The target is a Mor transcription activator family protein from the Burkholderia cepacia complex, possibly just one domain of it.

Target sequence: MSTPRTLLDMVAIIGVEASLQLVAHFGGSTLEIPADPFGRGKNAFANLECALGHDAAVKLCKAYAYERVYVPRRAAELRAQRNQKIVREFNAGVSVPELTKRHRLSDRWVWRILKSTSLEPQQSQLPLFE

Starting minibinder, 90 residues: MSLREQMEEFAEEFADAGRARLAAGEYDEFPAAVREDMHEALVEMIEAAIGDPDESLAEKVALLEEFLRELMRTERELIEEAEALEEEED

In silico complex, binder last:
């Protein structure tokens, strides 16, 4: 049974530069990792090699042969959604200590979010419906 | 905000989240929780680097390497603190 892999795990194997290219080229995709550059996997390997370079593609294939690897995307959107939810909850009367527990942030950081998000009134007039 | 400033913000948020977990007494599976927070911080920093129009690739790589060193240092400190607090509870 293959274990889900994180970007943090992949950085340890292929390095920062290749990981940056991995996200740039494949962000939001699930990759089926070939075992080697030959046979049935050669087109998939070529795509990895084109994006990451030969050495990184080989390392990825050795570490994750035949695994499905999700390449993350949209962290900025999720962060914005989280921040808008924090503001919405605060305006609805949720205390800062409760916000820190719900969202796993320090009270200092919650206040930073509230100040930075609440000071953009045209954006706050058009909240995302969630 | 510059890429360096974003890096500093993401690292600070990671550290504050770990300290908030300790202050709340959330010691169960703490190393895994810190690793999950590190993953989220790393994804945010990589996406910020991809979106940055000003820094060269070499500069982005250097900043990301610096970022990872800082996250790992903070992770070690957080885990050591959690272990000390768990000993006091036993």
């Amino acid at each position: 049974m293959s274990t889900p892999r994180t970007l943090l795990d992949m950085v340890a194997i292929i390095g920062v530069e290749a990981s940056l290219q991995l996200v740039a080229h494949f962000g939001g995709s699930t990759l089926e990792i070939p075992a080697d550059p030959f046979g049935r996997g050669k087109n998939a390997f070529a795509n990895l090699e084109c994006a990451l370079g030969h050495d990184a593609a080989v390392k990825l294939c050795k570490a994750y042969a035949y695994e499905r690897v999700y390449v993350p995307r949209r962290a900025a959107e999720l962060r914005a959604q989280r921040n808008q939810k924090i503001v919405r909850e605060f305006n609805a009367g949720v205390s800062v200590p409760e916000l820190t527990k719900r969202h796993r942030l320090s009270d200092r950081w919650v206040w930073r979010i509230l100040k930075s998000t609440s000071l953009e009134p045209q954006q706050s007039q058009l909240p995302l419906f969630e | 905000m510059s890429l360096r400033e974003q890096m500093e913000e993401f690292a600070e948020e990671f550290a504050d989240a770990g300290r908030a977990r300790l202050a709340a007494g959330e010691y169960d599976e703490f190393p895994a929780a810190v690793r999950e927070d590190m993953h989220e911080a790393l994804v945010e920093m990589i996406e910020a680097a991809i979106g940055d129009p000003d820094e060269s690739l070499a500069e982005k790589v250097a900043l990301l390497e610096e970022f990872l060193r800082e996250l790992m240092r903070t992770e070690r400190e957080l885990i050591e603190e959690a272990e000390a607090l768990e000993e006091e509870e036993d």

The target's site combines a largely hydrophobic patch (Leu7, Leu8, Val16, Leu20, Val23) with an arginine-rich surface (Arg73, Arg74, Arg79, Arg82, Arg104, Arg108, Arg112) that includes Trp109. All structures and effects here are computed predictions for the interface, not measurements. Substitutions are always in the binder, and each variant is compared with the reference, the best design so far, initially the starting one.

## Variant 1

With E13D/I50G, does the modelled binder become less sticky? Yes, far less. No reliable pose emerges. In the reference, Glu13 on helix 1 forms salt bridges with target Arg79 and Arg82, while Ile50 on helix 2 covers target Leu20, Val23 and Ala24. Shortening both probably weakens two anchors.

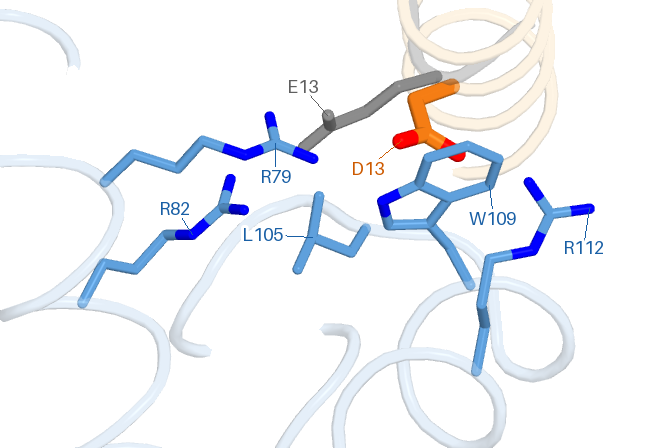
E13D, overlaid on the reference pose near target Arg79, Arg82 and Trp109, with the old side chain gray, the new orange and target residues blue. Dashes in these pictures mark polar contacts in a single prediction; some don't hold up in repeat predictions, and the text doesn't count them.

## Variant 2

Does E47K/L57F reduce predicted binding? Yes, sharply. The binder's placement becomes uncertain. Its Glu47 had hydrogen-bonded to the backbone of target Arg74, Ala75 and Ala76, and its Leu57 had touched target Glu17. Lysine cannot accept those bonds and brings positive charge toward arginines, a plausible cause.

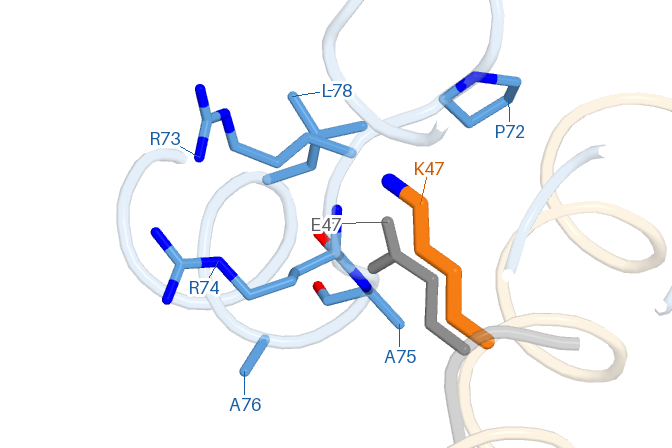
E47K beside target Arg73, Arg74 and Ala75.

## Variant 3

Does F10L/H39N lower predicted affinity? No, it raises it, and this becomes the reference. The binder's Asn39 hydrogen-bonds to the backbone of target Leu7 and Leu8, where histidine only packed. Leu10 merely grazes target Arg79, which phenylalanine rested against. The new bonds may explain the gain, though neither substitution is tested alone.

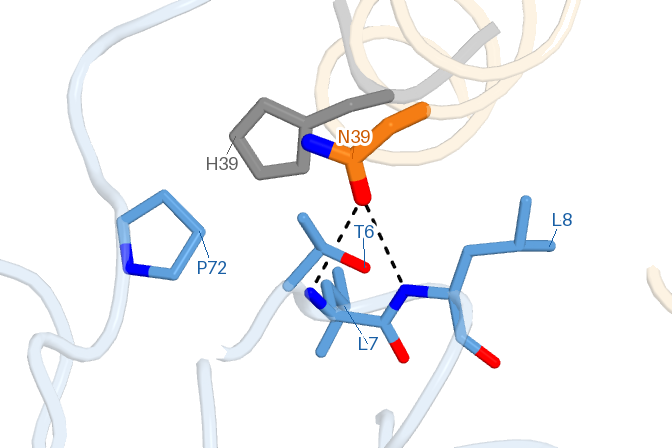
H39N beside target Thr6, Leu7 and Leu8.

## Variant 4

Is E9D/E13G/V43A/E44T predicted to be less sticky? Yes, less sticky. The binder's Gly13 and Thr44 give up salt bridges to target Arg79, Gly13 also loses target Arg82, and Ala43 withdraws from target Pro72 and Ala75. A new bridge from Asp9 to target Arg112 apparently cannot compensate.

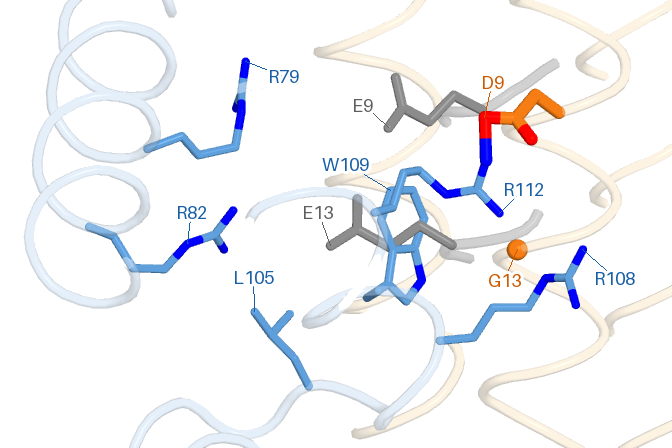
E13G and E9D near target Arg79, Arg82, Trp109 and Arg112.

## Variant 5

Does L10I/E12V/E44N/V61A reduce computed binding? Yes, it does. The binder's Val12 loses salt bridges to target Arg108 and Arg112, Asn44 loses one to target Arg79, and Ala61 no longer reaches target Val16. Ile10 changes little. Removing two acids from a positive surface probably contributes.

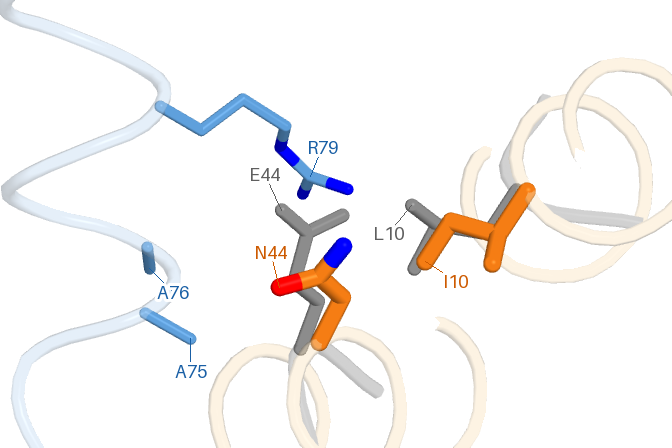
E44N and L10I near target Ala75, Ala76 and Arg79.

## Variant 6

Does E9A/E13P/M38Q/L57F lower expected affinity? Yes, it falls. The binder's Pro13 forfeits bridges to target Arg79 and Arg82 and may strain helix 1, while Ala9 leaves target Trp109. Gln38 still meets target Leu8. Phe57 broadens its contacts, hinting that Lys47 was the greater problem in variant 2.

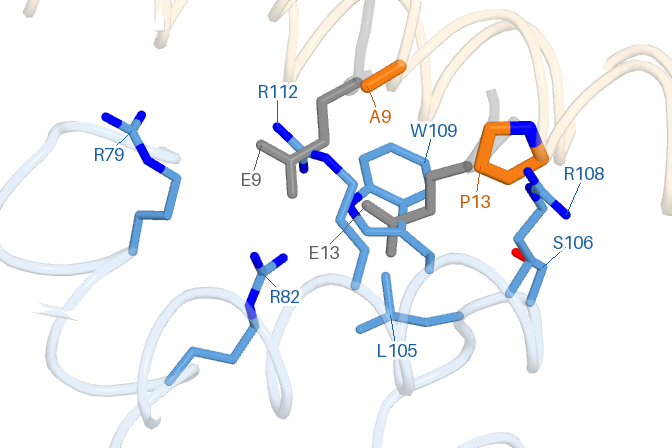
E13P and E9A near target Arg79, Arg82 and Trp109.

## Variant 7

With A17S/E55L/A84E/E87A, is the modelled binder less sticky? No, it is stickier, and all four substitutions carry forward. The binder's Ser17 adds a hydroxyl that bonds to the backbone of target Arg104, where alanine made no lasting contact. The other three lie off the interface, making serine the likeliest, though unproven, contributor.

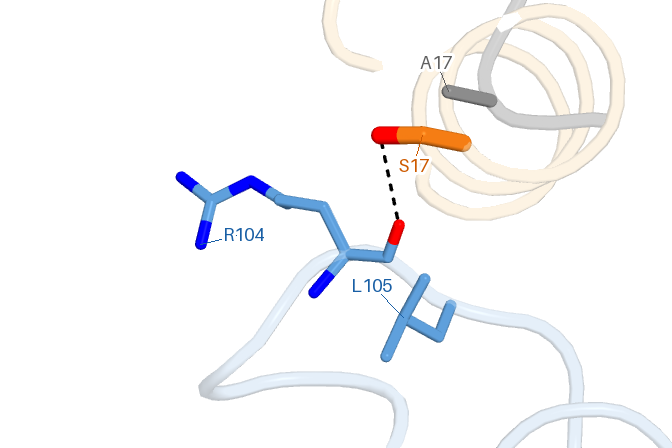
A17S beside target Arg104 and Leu105.

## Variant 8

Does A32E/M72E reduce predicted binding? No, it roughly holds, and the reference stays. Neither binder position, on helices 2 and 3, engages the target steadily before or after, so the added acids seem to lack partners.

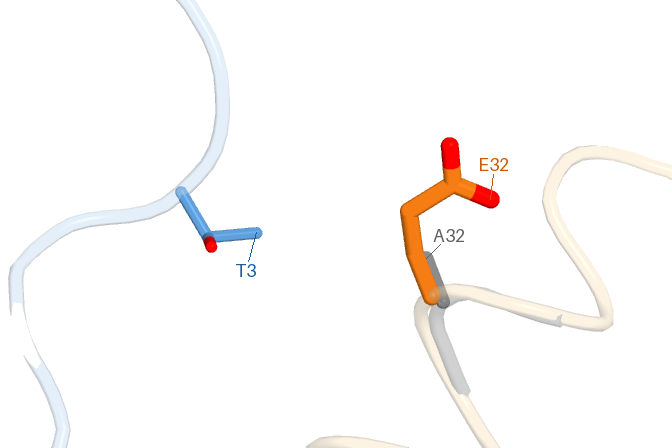
A32E with target Thr3.

## Variant 9

Does E29G/A32E lower computed affinity? No, it leaves it about as is, and neither substitution is kept. Binder position 29 lies in a loop and, like 32, has no sustained target contact with either residue.

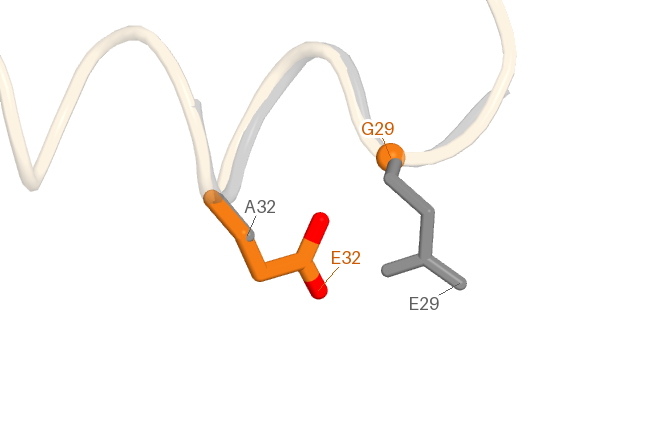
E29G and A32E, with no target residue near enough to draw.

## Variant 10

Is E47S/E89A predicted to be less sticky? No, stickier, making it the new reference. The binder's Ser47 keeps glutamate's hydrogen bond to the backbone of target Arg74, though not the one to target Ala75. Nearby, binder Glu44 gains a salt bridge with target Arg74, perhaps because serine leaves room. Ala89 makes no steady contact.

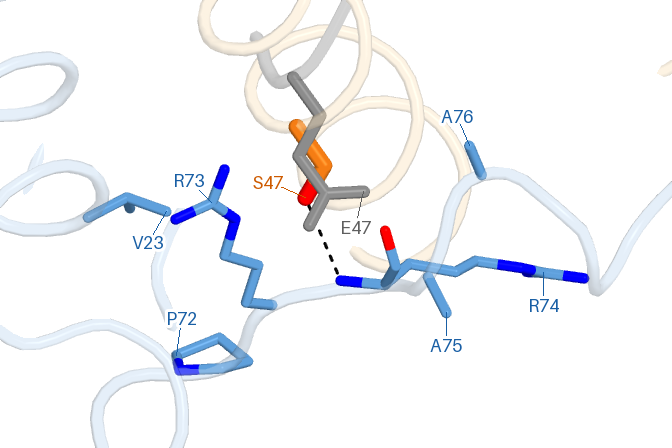
E47S beside target Arg73, Arg74 and Ala75.

## Variant 11

Does E40P/V43A reduce modelled binding? Yes, greatly. The binder's Val43 had nestled against target Leu7, Pro72 and Arg73, whereas alanine only skims the surface. Pro40 loses a faint contact with target Arg74 and may distort helix 2. Binder Glu44's bridge to that arginine also disappears.

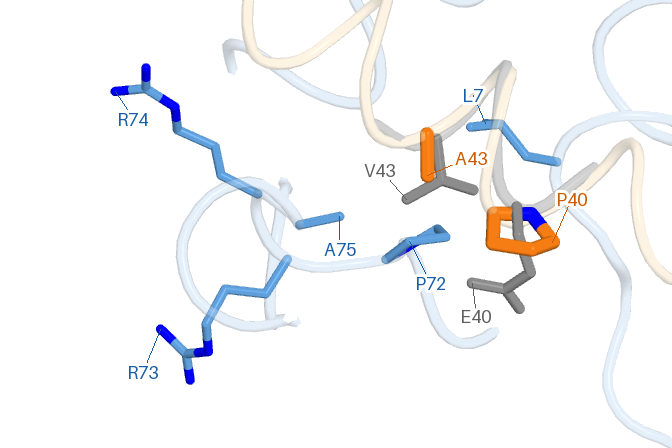
V43A and E40P near target Leu7, Pro72 and Arg74.

## Variant 12

Does S17Q/L64Y lower predicted affinity? Yes, it does. The binder's Gln17 loses serine's bond to the backbone of target Arg104. On helix 3, Tyr64 keeps leucine's contact with target Val16 but loses target Leu20. Both larger side chains seem to fit less well.

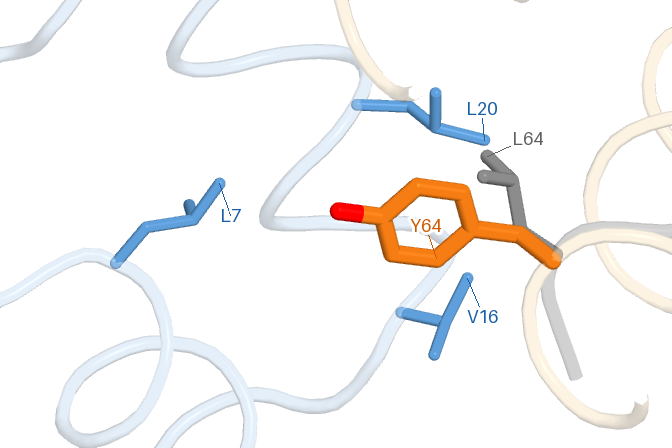
L64Y near target Leu7, Val16 and Leu20.

## Variant 13

With E13D/L68M, does the modelled binder become less sticky? Yes, much less. The binder's Asp13 still touches target Trp109 but loses the hydrogen bond to it and the bridges to target Arg79 and Arg82. Met68 settles against target Leu8, which leucine only brushed. Aspartate keeps the charge, so reach appears to matter.

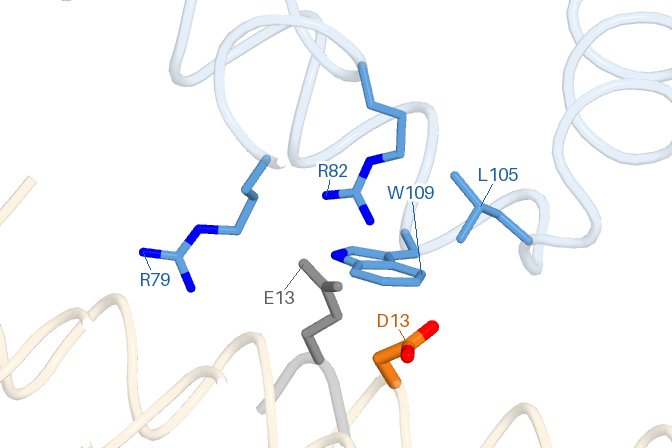
E13D near target Arg79, Arg82 and Trp109.

## Variant 14

Does L10I/N39S reduce expected binding? No, it stays about level, and the reference is retained. The binder's Ser39 keeps the backbone bond to target Leu7 but drops the one to target Leu8, so one may suffice. Ile10, like leucine, hardly meets target Arg79.

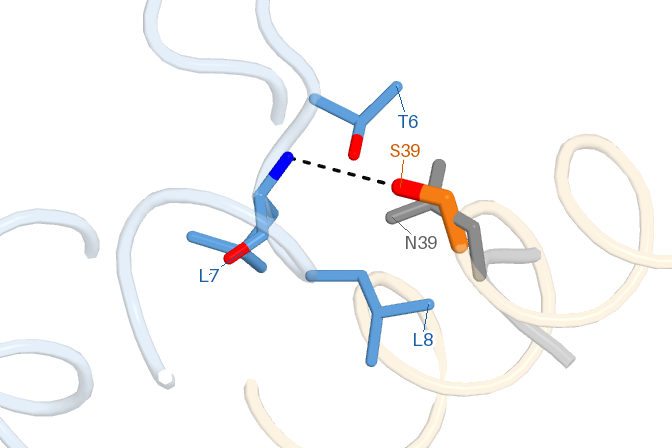
N39S beside target Thr6, Leu7 and Leu8.

## Variant 15

Does E12V/S47Q lower computed affinity? Yes, steeply. The binder's Val12 touches target Trp109 but cannot pair with target Arg112. Gln47 moves the backbone bond from target Arg74 to Arg73, and binder Glu44 loses its bridge to target Arg74. Either loss could contribute.

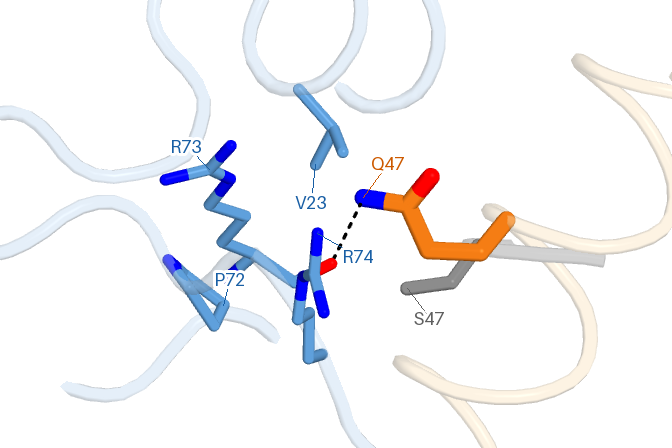
S47Q beside target Pro72, Arg73 and Arg74.

## Variant 16

Is S47T/L57I predicted to be less sticky? Yes, less sticky. The binder's Thr47 still lies against target Arg74 but loses the backbone bond, perhaps because its extra methyl misdirects the hydroxyl. Ile57 remains as marginal a contact as leucine.

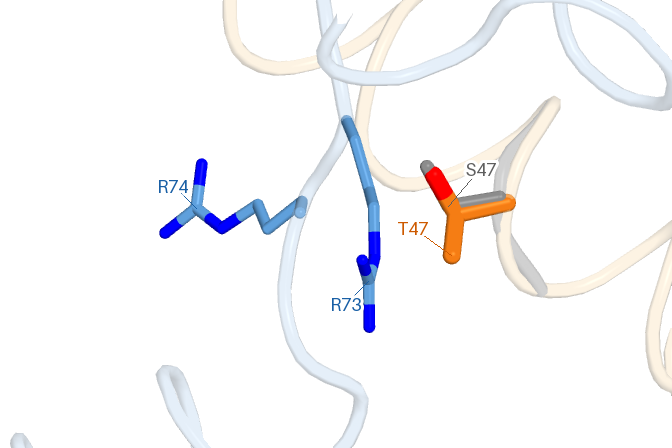
S47T beside target Arg73 and Arg74.

## Variant 17

Does A49H/V61R reduce predicted binding? Yes, severely. The pose shifts, and the binder's Arg61 meets target Ala12 instead of valine's partners, target Val16 and Glu17. His49 loses alanine's light touch on target Leu20. A long, charged side chain probably suits this compact contact poorly.

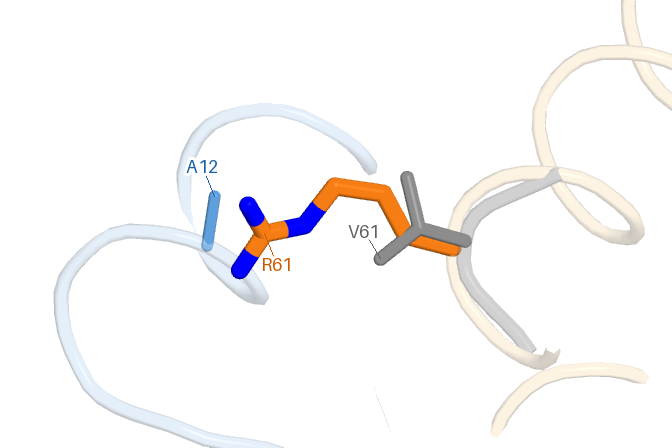
V61R near target Ala12, with the old binder overlaid on the new pose.

## What the target wants

The best design is variant 10, which carries F10L/A17S/H39N/E47S/E55L/A84E/E87A/E89A. It is predicted to bind far better than the start, with a confidently modelled interface.

Final sequence: MSLREQMEELAEEFADSGRARLAAGEYDEFPAAVREDMNEALVEMISAAIGDPDLSLAEKVALLEEFLRELMRTERELIEEAEELEAEAD

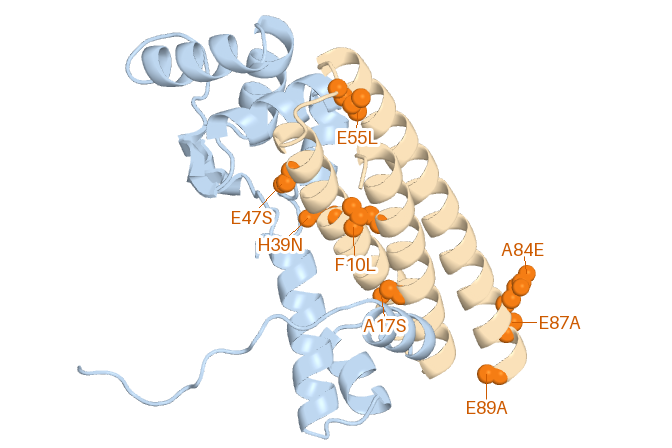
The final complex, with the target pale blue, the binder pale orange and side chains changed from the start as orange spheres.

Because substitutions came in groups, individual preferences are inferences. The predictions favor acids facing the target's arginines: binder Glu13 for Arg79 and Arg82, Glu12 for Arg112, Asp16 for Arg108, and Glu44 for Arg74 and Arg79. Position 13 appears to need glutamate's full length.

They also favor small polar side chains that bond to the target's backbone: Ser17 to Arg104, Asn39 or Ser39 to Leu7, and Ser47 to Arg74. Aliphatic binder residues Leu42, Val43, Ile46, Ile50, Val61 and Leu64 cover the hydrophobic patch.

The predictions weigh against shortening or neutralizing those acids, trimming binder positions 43 and 50, enlarging 17, 61 and 64, placing lysine, glutamine or threonine at 47, and putting proline in the contacting helices. Acids added away from the interface bring no evident gain.